User: The target is a nucleotidyltransferase domain protein from the Terrabacteria group.

Target sequence: MKGGVFMVYSISDLKNLIIPIIKKYKAENAILFGSHARNQATSDSDIDLIVIGGNTFDPTDIFAIAEDLYEQSGKKVDVYEINEINENTPLYFSIMKEGIRLE

Starting antibody Fv, with its heavy (HC) and light (LC) chains each numbered sequentially: VH: EVQLVESGAEVKKPGSSVKVSCKASGGSFSRHEMSWVRQAPGQGLEWMGRILIFFGKIRYAQKFQGRVTITADESTSTAYMELSSLRSEDTAVYYCARLERITESLYMDYWGQGTTVTVSS VL: QSALTQPASVSGSLGQSVTISCTGTSSDVGNLYNVSWYQQHPGKAPNLMIYDTNRASGVSNRFSGSKSGNTASLTISGLQAEDEADYYCSSLTSNLQRVFGGGTKLTVL

The two are predicted to dock like this:
């Protein structure tokens, strides 16, 4: 199906894609940010994601999450763990302004 | 229109704990950070810690690490601060303050009315 | 906290100008990152006046903030009786601790 690669995923579609995968790795939640969160995504846009892992989450599993998401979506997925985000940076402010908590 | 309403005054004995609540209205509770600041009689302002509600991340002032617990309940738009092992020097007015961001600036734009906690034997 | 130094008191006559200083005294606050100024009248909660060098919404243009090196300044021009209050500066440390200056009591003569 070639049309799916040209499609822009809706927030609902992203929740359905992402939540099962982060739960597979025992993460508690995720925050979508970037162009998809701003409703400005194009077919070429990456998916930008922050994983909120919680107490039982292994932070190195963000790499496996990114790979699983790429395999299922066909889109590049930039995955960060919440503790990688430095407060008082432009990225932090962007996430606070526009981030969408998926759960 | 944004309002922070704190719980009522408390009188406590040394060694006990106090939990102060701060109910927010008129804004997006989850998109803000909440700080706790206290002021002993005749003294200045002292930061105790804050919670990034959206992320569930908490930072405590070094002085209070181990004695203070800060939480938030998004379903009731209420933040909490609990201070344990109370001493007489913990007698103070306890404020909650909402942190706002404009660009990279972070500042306390709305304050609760303050909760007086008196610690005496 | 002594990491931010303010004068204990300042005074000025009606219609004059005063400046309240706030100086970073340690390496953690020496760059005065994320400075803000708060006014507190007796018996009331503090009120935001200045964030960085900008006035908070609704604050008179008689209030201005500036920063040079490790010192931030709050200047109040055209002093009025209601300006008599305590004023606190605040900054973030490099390890993201919020600190307040000791406060300055402004007396309007």
């Amino acid at each position: 199906m070639k049309g799916g690669v040209f499609m822009v995923y809706s927030i609902s579609d992203l929740k359905n894609l992402i939540i099962p995968i982060i739960k597979k790795y025992k993460a508690e939640n995720a925050i979508l940010f970037g162009s998809h969160a701003r409703n400005q995504a194009t077919s070429d846009s990456d998916i930008d994601l922050i994983v909120i892992g919680g107490n039982t989450f292994d932070p190195t599993d963000i790499f496996a999450i990114a790979e699983d998401l790429y395999e299922q979506s066909g889109k590049k997925v930039d995955v960060y763990e919440i503790n990688e985000i430095n407060e008082n940076t432009p990225l932090y402010f962007s996430i606070m302004k526009e981030g969408i908590r998926l759960e | 229109e944004v309002q922070l309403v704190e719980s009522g005054a408390e009188v406590k004995k040394p060694g006990s704990s106090v939990k102060v609540s701060c109910k927010a209205s008129g804004g997006s509770f989850s998109r803000h950070e909440m700080s706790w600041v206290r002021q002993a009689p005749g003294q200045g302002l002292e930061w105790m810690g804050r919670i990034l509600i959206f992320f569930g991340k908490i930072r405590y002032a070094q002085k209070f690490q181990g004695r203070v617990t800060i939480t938030a309940d998004e379903s009731t738009s209420t933040a909490y601060m609990e201070l344990s092992s109370l001493r007489s020097e913990d007698t103070a007015v306890y404020y909650c303050a909402r942190l706002e961001r404009i660009t990279e600036s972070l500042y306390m734009d709305y304050w609760g009315q303050g909760t007086t906690v008196t610690v005496s034997s | 906290q002594s990491a931010l130094t303010q004068p204990a008191s300042v005074s000025g006559s009606l219609g004059q100008s005063v400046t309240i200083s706030c100086t970073g005294t340690s390496s953690d606050v020496g760059n005065l990152y994320n400075v803000s100024w708060y006014q507190q009248h007796p018996g009331k909660a503090p009120n935001l006046m200045i964030y960085d060098t900008n006035r908070a919404s609704g604050v008179s243009n008689r209030f201005s903030g500036s920063k040079s090196g490790n010192t931030a300044s709050l200047t109040i021009s055209g002093l009025q009786a209601e300006d008599e209050a305590d004023y606190y500066c605040s900054s973030l440390t490099s390890n993201l601790q919020r600190v307040f200056g000791g406060g300055t009591k402004l007396t309007v003569l």

Every structure and effect on binding here comes from computation, not experiment.

HC Glu33 hydrogen-bonds to target Tyr92. Is the HC E33W design predicted to bind more strongly than the starting one?

Model: No, it is predicted to be far weaker, and the starting design remains the incumbent. Trp33 has no reliable modelled placement. Its bulky ring probably cannot reproduce the carboxylate's hydrogen bond.

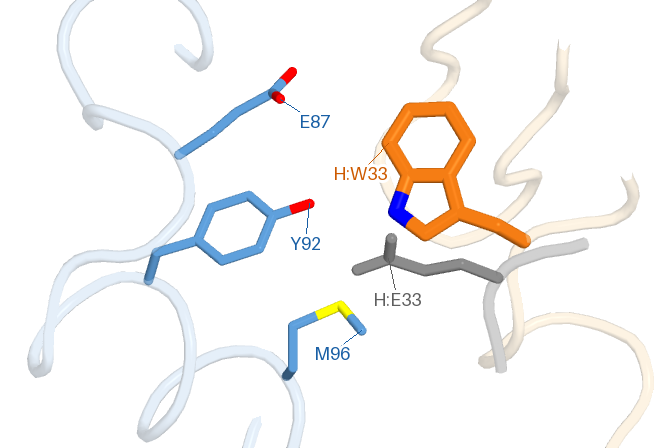
HC E33W is shown with target Glu87, Tyr92 and Met96, the old side chain in gray, the new in orange and target residues in blue. In every panel, a dashed line is a polar contact in that particular model; only those that persist from model to model count as bonds in the text.

User: HC Glu104 rests against target Phe93. Could HC E104M give a tighter hold?

Model: No, the predicted hold is far looser. Methionine might seem a natural partner for an aromatic ring, but its placement is too uncertain for contacts to explain the loss.

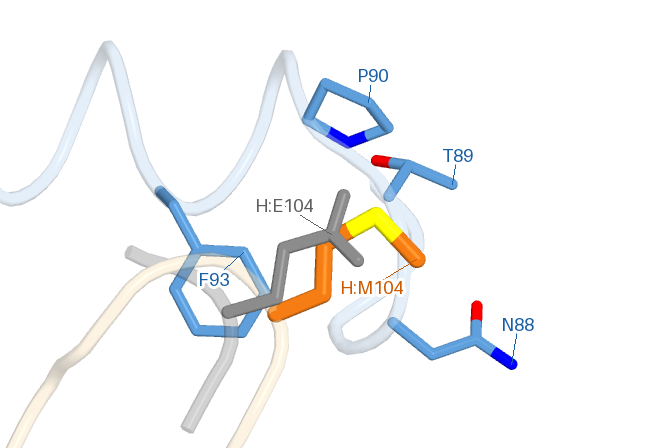
HC E104M is shown with target Asn88, Thr89, Pro90 and Phe93.

User: HC E104F replaces the same glutamate beside target Phe93. Is that a gain, a loss or neutral?

Model: A large predicted loss, again without a dependable geometry. Two hydrophobic replacements faring so poorly suggests that glutamate's charge or polarity matters here.

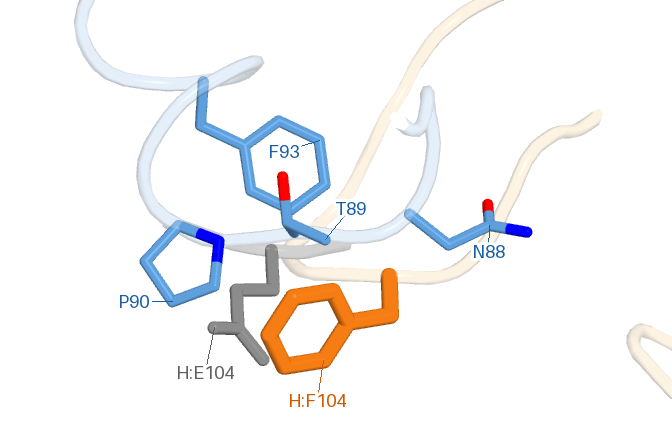
HC E104F is shown with target Asn88, Thr89, Pro90 and Phe93.

User: HC Leu52, in CDR-H2, lies against target Glu87 and Tyr92. Tell me what HC L52I does to affinity.

Model: It raises predicted affinity, making this design the incumbent. HC Ile52 keeps both contacts and adds target Met96. Branching closer to the backbone may fit this largely hydrophobic patch better.

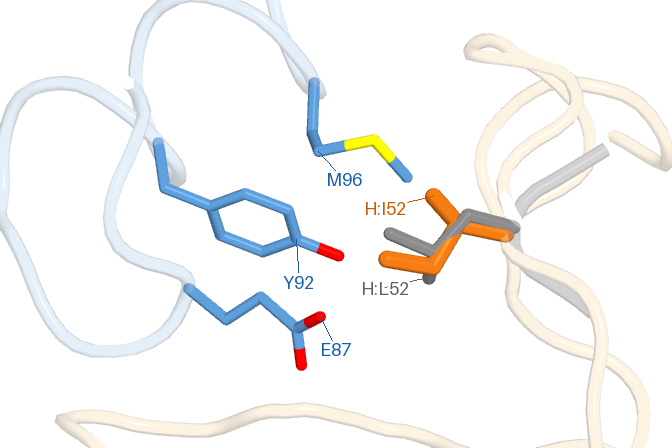
HC L52I is shown with target Glu87, Tyr92 and Met96.

User: HC Arg31 hydrogen-bonds to the backbone of target Met96 and Gly99, while HC Lys57 grazes target Ile82, Asn83, Ile85 and Glu87. Does HC R31M with HC K57V improve binding, or is it a liability?

Model: It's a severe predicted liability. Neither new residue can be placed with confidence. Methionine cannot donate arginine's hydrogen bonds, a plausible cause, but either substitution could be responsible.

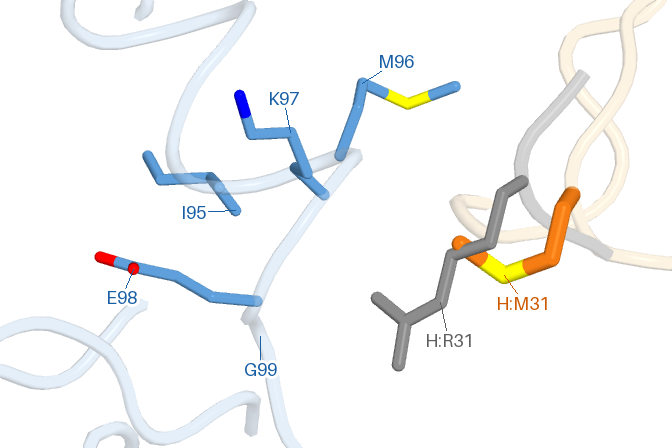
HC R31M is shown with target Ile95, Met96, Lys97, Glu98 and Gly99.

User: HC Arg101, in CDR-H3, hydrogen-bonds to target Asn88 and leans on target Tyr92 and Phe93. What's the verdict on HC R101P?

Model: Neutral. Predicted binding is about unchanged, so the incumbent stays. Proline loses the hydrogen bond but touches target Tyr92, Phe93 and Met96. Elsewhere, HC Phe55 meets target Ile85, HC Lys57 hydrogen-bonds to that residue's backbone, and HC Ile102 reaches target Lys97. These gains may simply offset the loss.

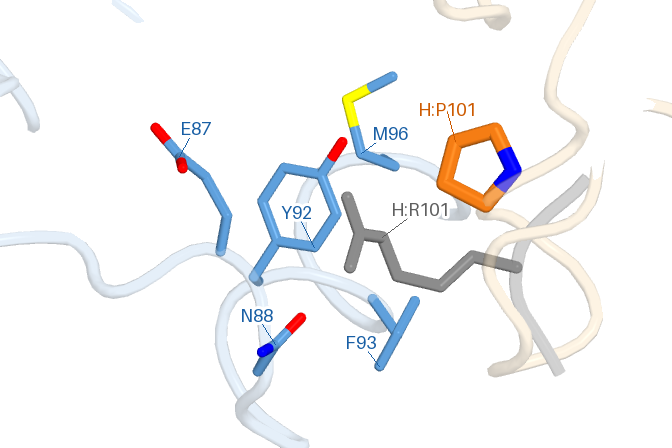
HC R101P is shown with target Glu87, Asn88, Tyr92, Phe93 and Met96.

User: HC R31T replaces the arginine bonded to the target backbone at Met96 and Gly99. Is this design a stronger binder than the incumbent?

Model: No, it is predicted to be much weaker. Thr31 only brushes target Met96 and is probably too short to reach the backbone carbonyls. As a lone substitution, it points directly to the importance of HC Arg31.

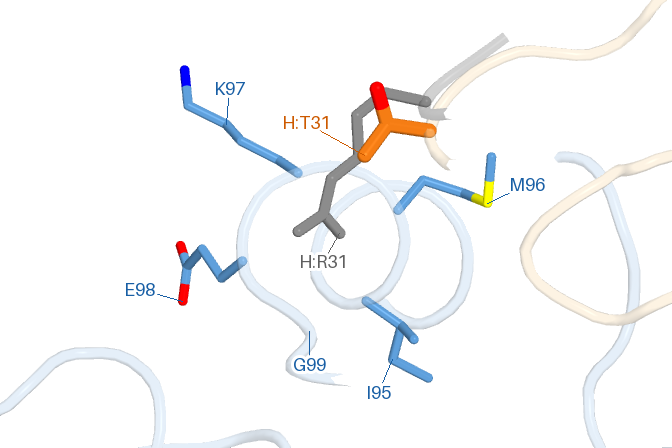
HC R31T is shown with target Ile95, Met96, Lys97, Glu98 and Gly99.

User: HC Gly56 makes no consistent target contact. Could HC G56I tighten the hold?

Model: No, the modelled hold stays similar, and glycine is kept. The new side chain meets target Ile52, and the HC Ile53 backbone hydrogen-bonds to target Arg101. However, HC Ile52 loses target Met96, so the loop appears to trade one contact for others.

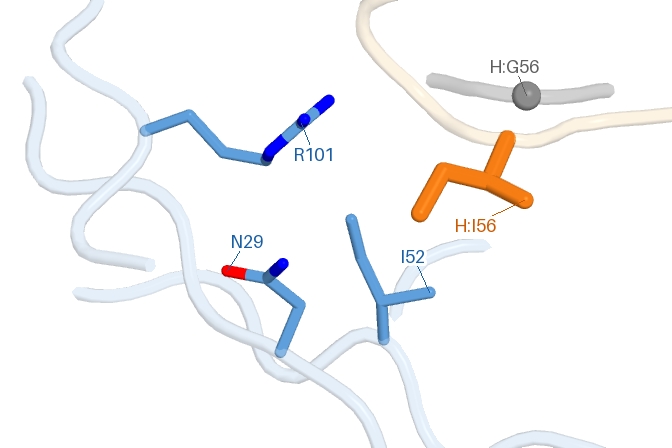
HC G56I is shown with target Asn29, Ile52 and Arg101.

User: HC Arg50 forms a salt bridge with target Glu87. Label HC R50K as gain, loss or neutral.

Model: A predicted gain, so it joins HC L52I in the incumbent. Lysine preserves the salt bridge. HC Lys57 gains a hydrogen bond to target Asn83, HC Arg59 settles against target Glu87, and HC Leu106 meets target Tyr92. The slimmer cation may let its neighbours approach more closely.

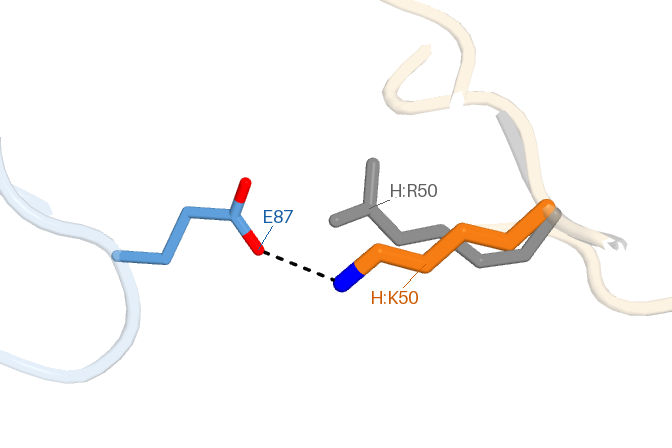
HC R50K is shown with target Glu87.

User: LC Leu96, in CDR-L3, sits against target Glu87. Tell me what LC L96N does to affinity.

Model: It leaves predicted affinity about unchanged and is not carried forward. Asparagine only skims target Glu87 and Asn88, suggesting that leucine's contact contributes little.

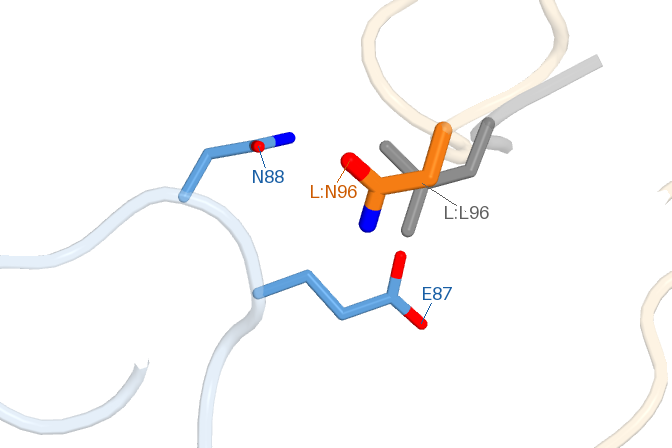
LC L96N is shown with target Glu87 and Asn88.

User: HC Phe54 nestles among target Ile31, Met96, Gly99, Ile100 and Arg101, its backbone hydrogen-bonding to the last. HC Arg31 still bonds to target Met96 and Gly99. Does HC R31K with HC F54V improve binding, or is it a liability?

Model: It's a major predicted liability. Lys31 merely grazes target Met96 and Lys97, and Val54 retains only faint contacts, without the backbone bond. HC Lys57 also loses target Asn83, and HC Leu106 loses target Tyr92. Valine probably underfills the ring's space, though the two substitutions' effects cannot be separated.

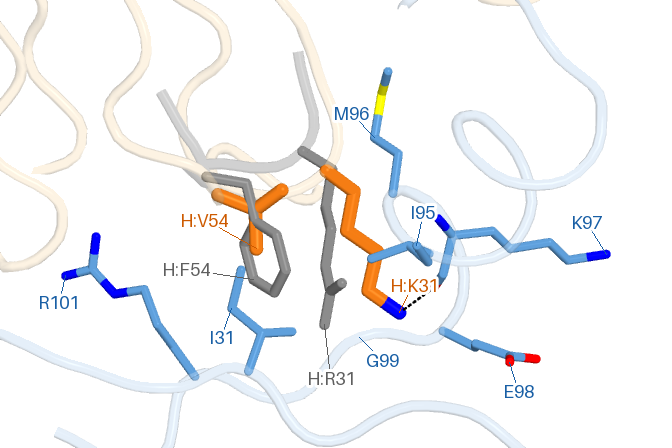
HC F54V and HC R31K are shown with target Ile31, Ile95, Met96, Lys97, Glu98, Gly99 and Arg101.

User: Starting from those same contacts, what's the verdict on HC R31K with HC F54Y?

Model: Unfavourable, with weaker predicted binding. Lys31 touches target Met96 and bonds to its backbone, but misses Gly99. Tyr54 keeps contact with target Ile31, Met96 and Arg101 and hydrogen-bonds to the target backbone at Gly99 and Arg101, but loses Ile100. Nearby polar contacts rearrange, and HC Ile52 loses target Met96. Since both paired designs contain Lys31, this milder loss suggests an aromatic ring suits HC position 54 better than valine.

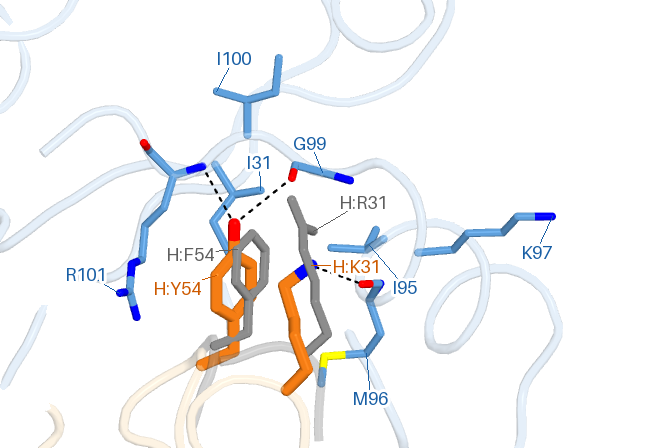
HC F54Y and HC R31K are shown with target Ile31, Ile95, Met96, Lys97, Gly99, Ile100 and Arg101.

User: HC His32, in CDR-H1, lightly touches target Met96. Is the HC H32M design a stronger binder than the incumbent?

Model: No, it is predicted to be weaker. Met32 has no lasting target contact. HC Glu33 moves away from the like-charged target Glu87 but loses its bond to target Tyr92, and HC Phe54 loses target Ile100. Histidine may help position these binder residues.

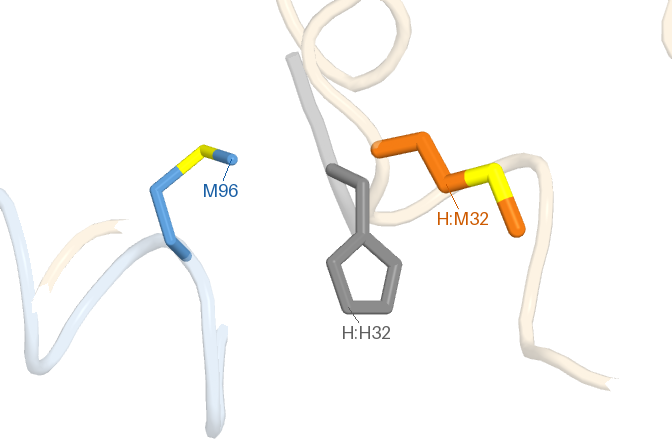
HC H32M is shown with target Met96.

User: HC Leu106 lies against target Tyr92 and Phe93, and HC His32 brushes target Met96. Could HC H32Y with HC L106S give a tighter hold?

Model: No, a looser hold is predicted. Neither new residue steadily contacts the target. HC Arg101 gains contact with target Tyr92 and a bond to the target Glu87 backbone, while HC Ile52 loses target Tyr92. Reduced hydrophobic cover, a disturbed CDR-H1 or both could be the cause.

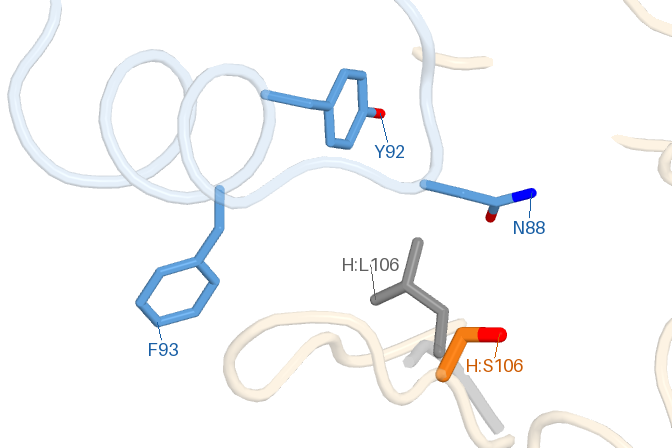
HC L106S is shown with target Asn88, Tyr92 and Phe93.

User: HC Ile52 contacts target Glu87, Tyr92 and Met96, and LC Leu96 contacts target Glu87. Label HC I52F with LC L96K as gain, loss or neutral.

Model: A predicted loss. HC Phe52 keeps target Glu87 and Tyr92 but loses Met96, while LC Lys96 touches target Glu87 without forming a salt bridge. HC Lys57 gains target Ile82, but HC Phe54 loses target Ile100 and HC Arg59 sits less snugly against target Glu87. The larger ring may displace CDR-H2, though the lysine could also contribute.

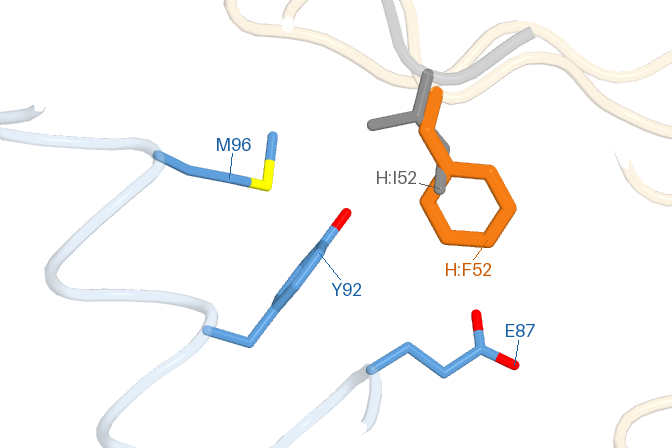
HC I52F is shown with target Glu87, Tyr92 and Met96.

User: In the incumbent, HC Arg101 rests on target Phe93 and LC Leu96 on target Glu87. Tell me what HC R101P with LC L96I does to affinity.

Model: It raises predicted affinity, and both substitutions are kept. HC Pro101 covers target Tyr92, Phe93 and Met96, while LC Ile96 reaches target Glu87 and Asn88. HC Lys57 switches its hydrogen bond from target Asn83 to the Ile85 backbone, and HC Leu106 trades target Tyr92 for Glu87.

Proline alone is neutral in the earlier design, where it removes a hydrogen bond to target Asn88. Here the arginine already lacks that bond, so replacing it may cost less. The gain could equally come from LC Ile96 or the combination.

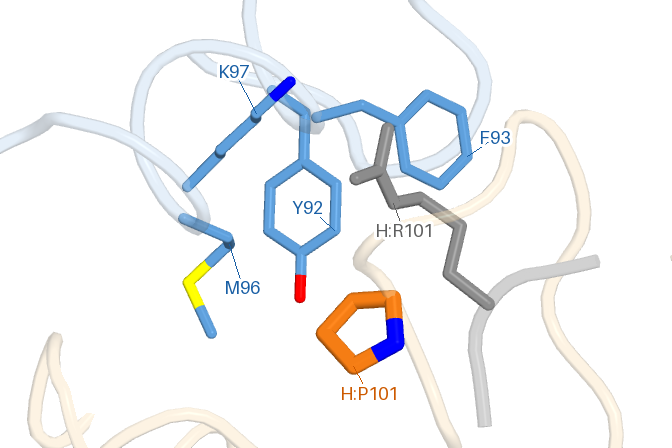
HC R101P is shown with target Tyr92, Phe93, Met96 and Lys97.

User: Which design is best overall?

Model: The one carrying HC R50K, HC L52I, HC R101P and LC L96I. It is predicted to bind far better than the start, with a confidently modelled interface.

Its sequence: VH: EVQLVESGAEVKKPGSSVKVSCKASGGSFSRHEMSWVRQAPGQGLEWMGKIIIFFGKIRYAQKFQGRVTITADESTSTAYMELSSLRSEDTAVYYCARLEPITESLYMDYWGQGTTVTVSS VL: QSALTQPASVSGSLGQSVTISCTGTSSDVGNLYNVSWYQQHPGKAPNLMIYDTNRASGVSNRFSGSKSGNTASLTISGLQAEDEADYYCSSLTSNIQRVFGGGTKLTVL

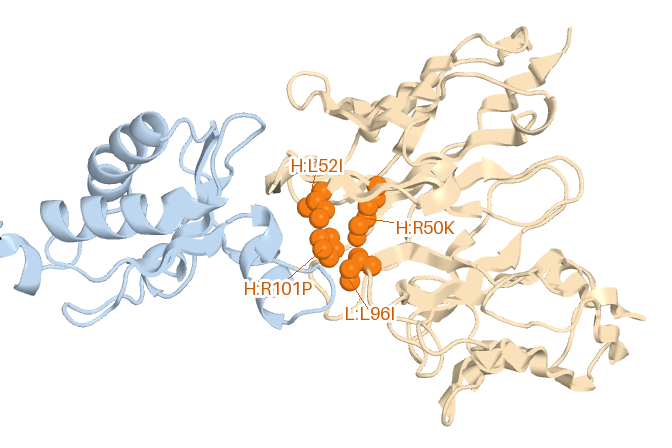
The final complex is shown with the target in pale blue, the binder in pale orange and side chains that differ from the start as orange spheres.

User: What does this target want from a binder?

Model: The predictions favor closely fitted nonpolar side chains over target Tyr92, Phe93 and Met96: isoleucine at HC 52 and, in the best combination, HC Pro101 and Leu106, with LC Ile96 on the adjoining target loop. The aromatic HC Phe54 and Phe55 extend that cover to target Ile31 and nearby isoleucines.

Around this patch, they favor arginine at HC 31 to reach the target backbone at Met96 and Gly99, and glutamate at HC 33 to bond with target Tyr92. Positive charges at HC 50, 57 and 59 surround target Glu87, with lysine preferred to arginine at 50. Framework HC Glu74 pairs with target Arg101, though its role, like those of HC Phe55 and Arg59, is inferred from contacts alone.

The predictions argue against shortening HC Arg31, putting tryptophan at HC 33, making HC Glu104 hydrophobic or replacing HC His32, despite the sparse contacts of the last two. Paired substitutions also cast doubt on a bulky ring at HC 52 and small side chains at HC 54 or 106. Overall, they favor modest changes of shape that preserve the key hydrogen bonds and salt bridges.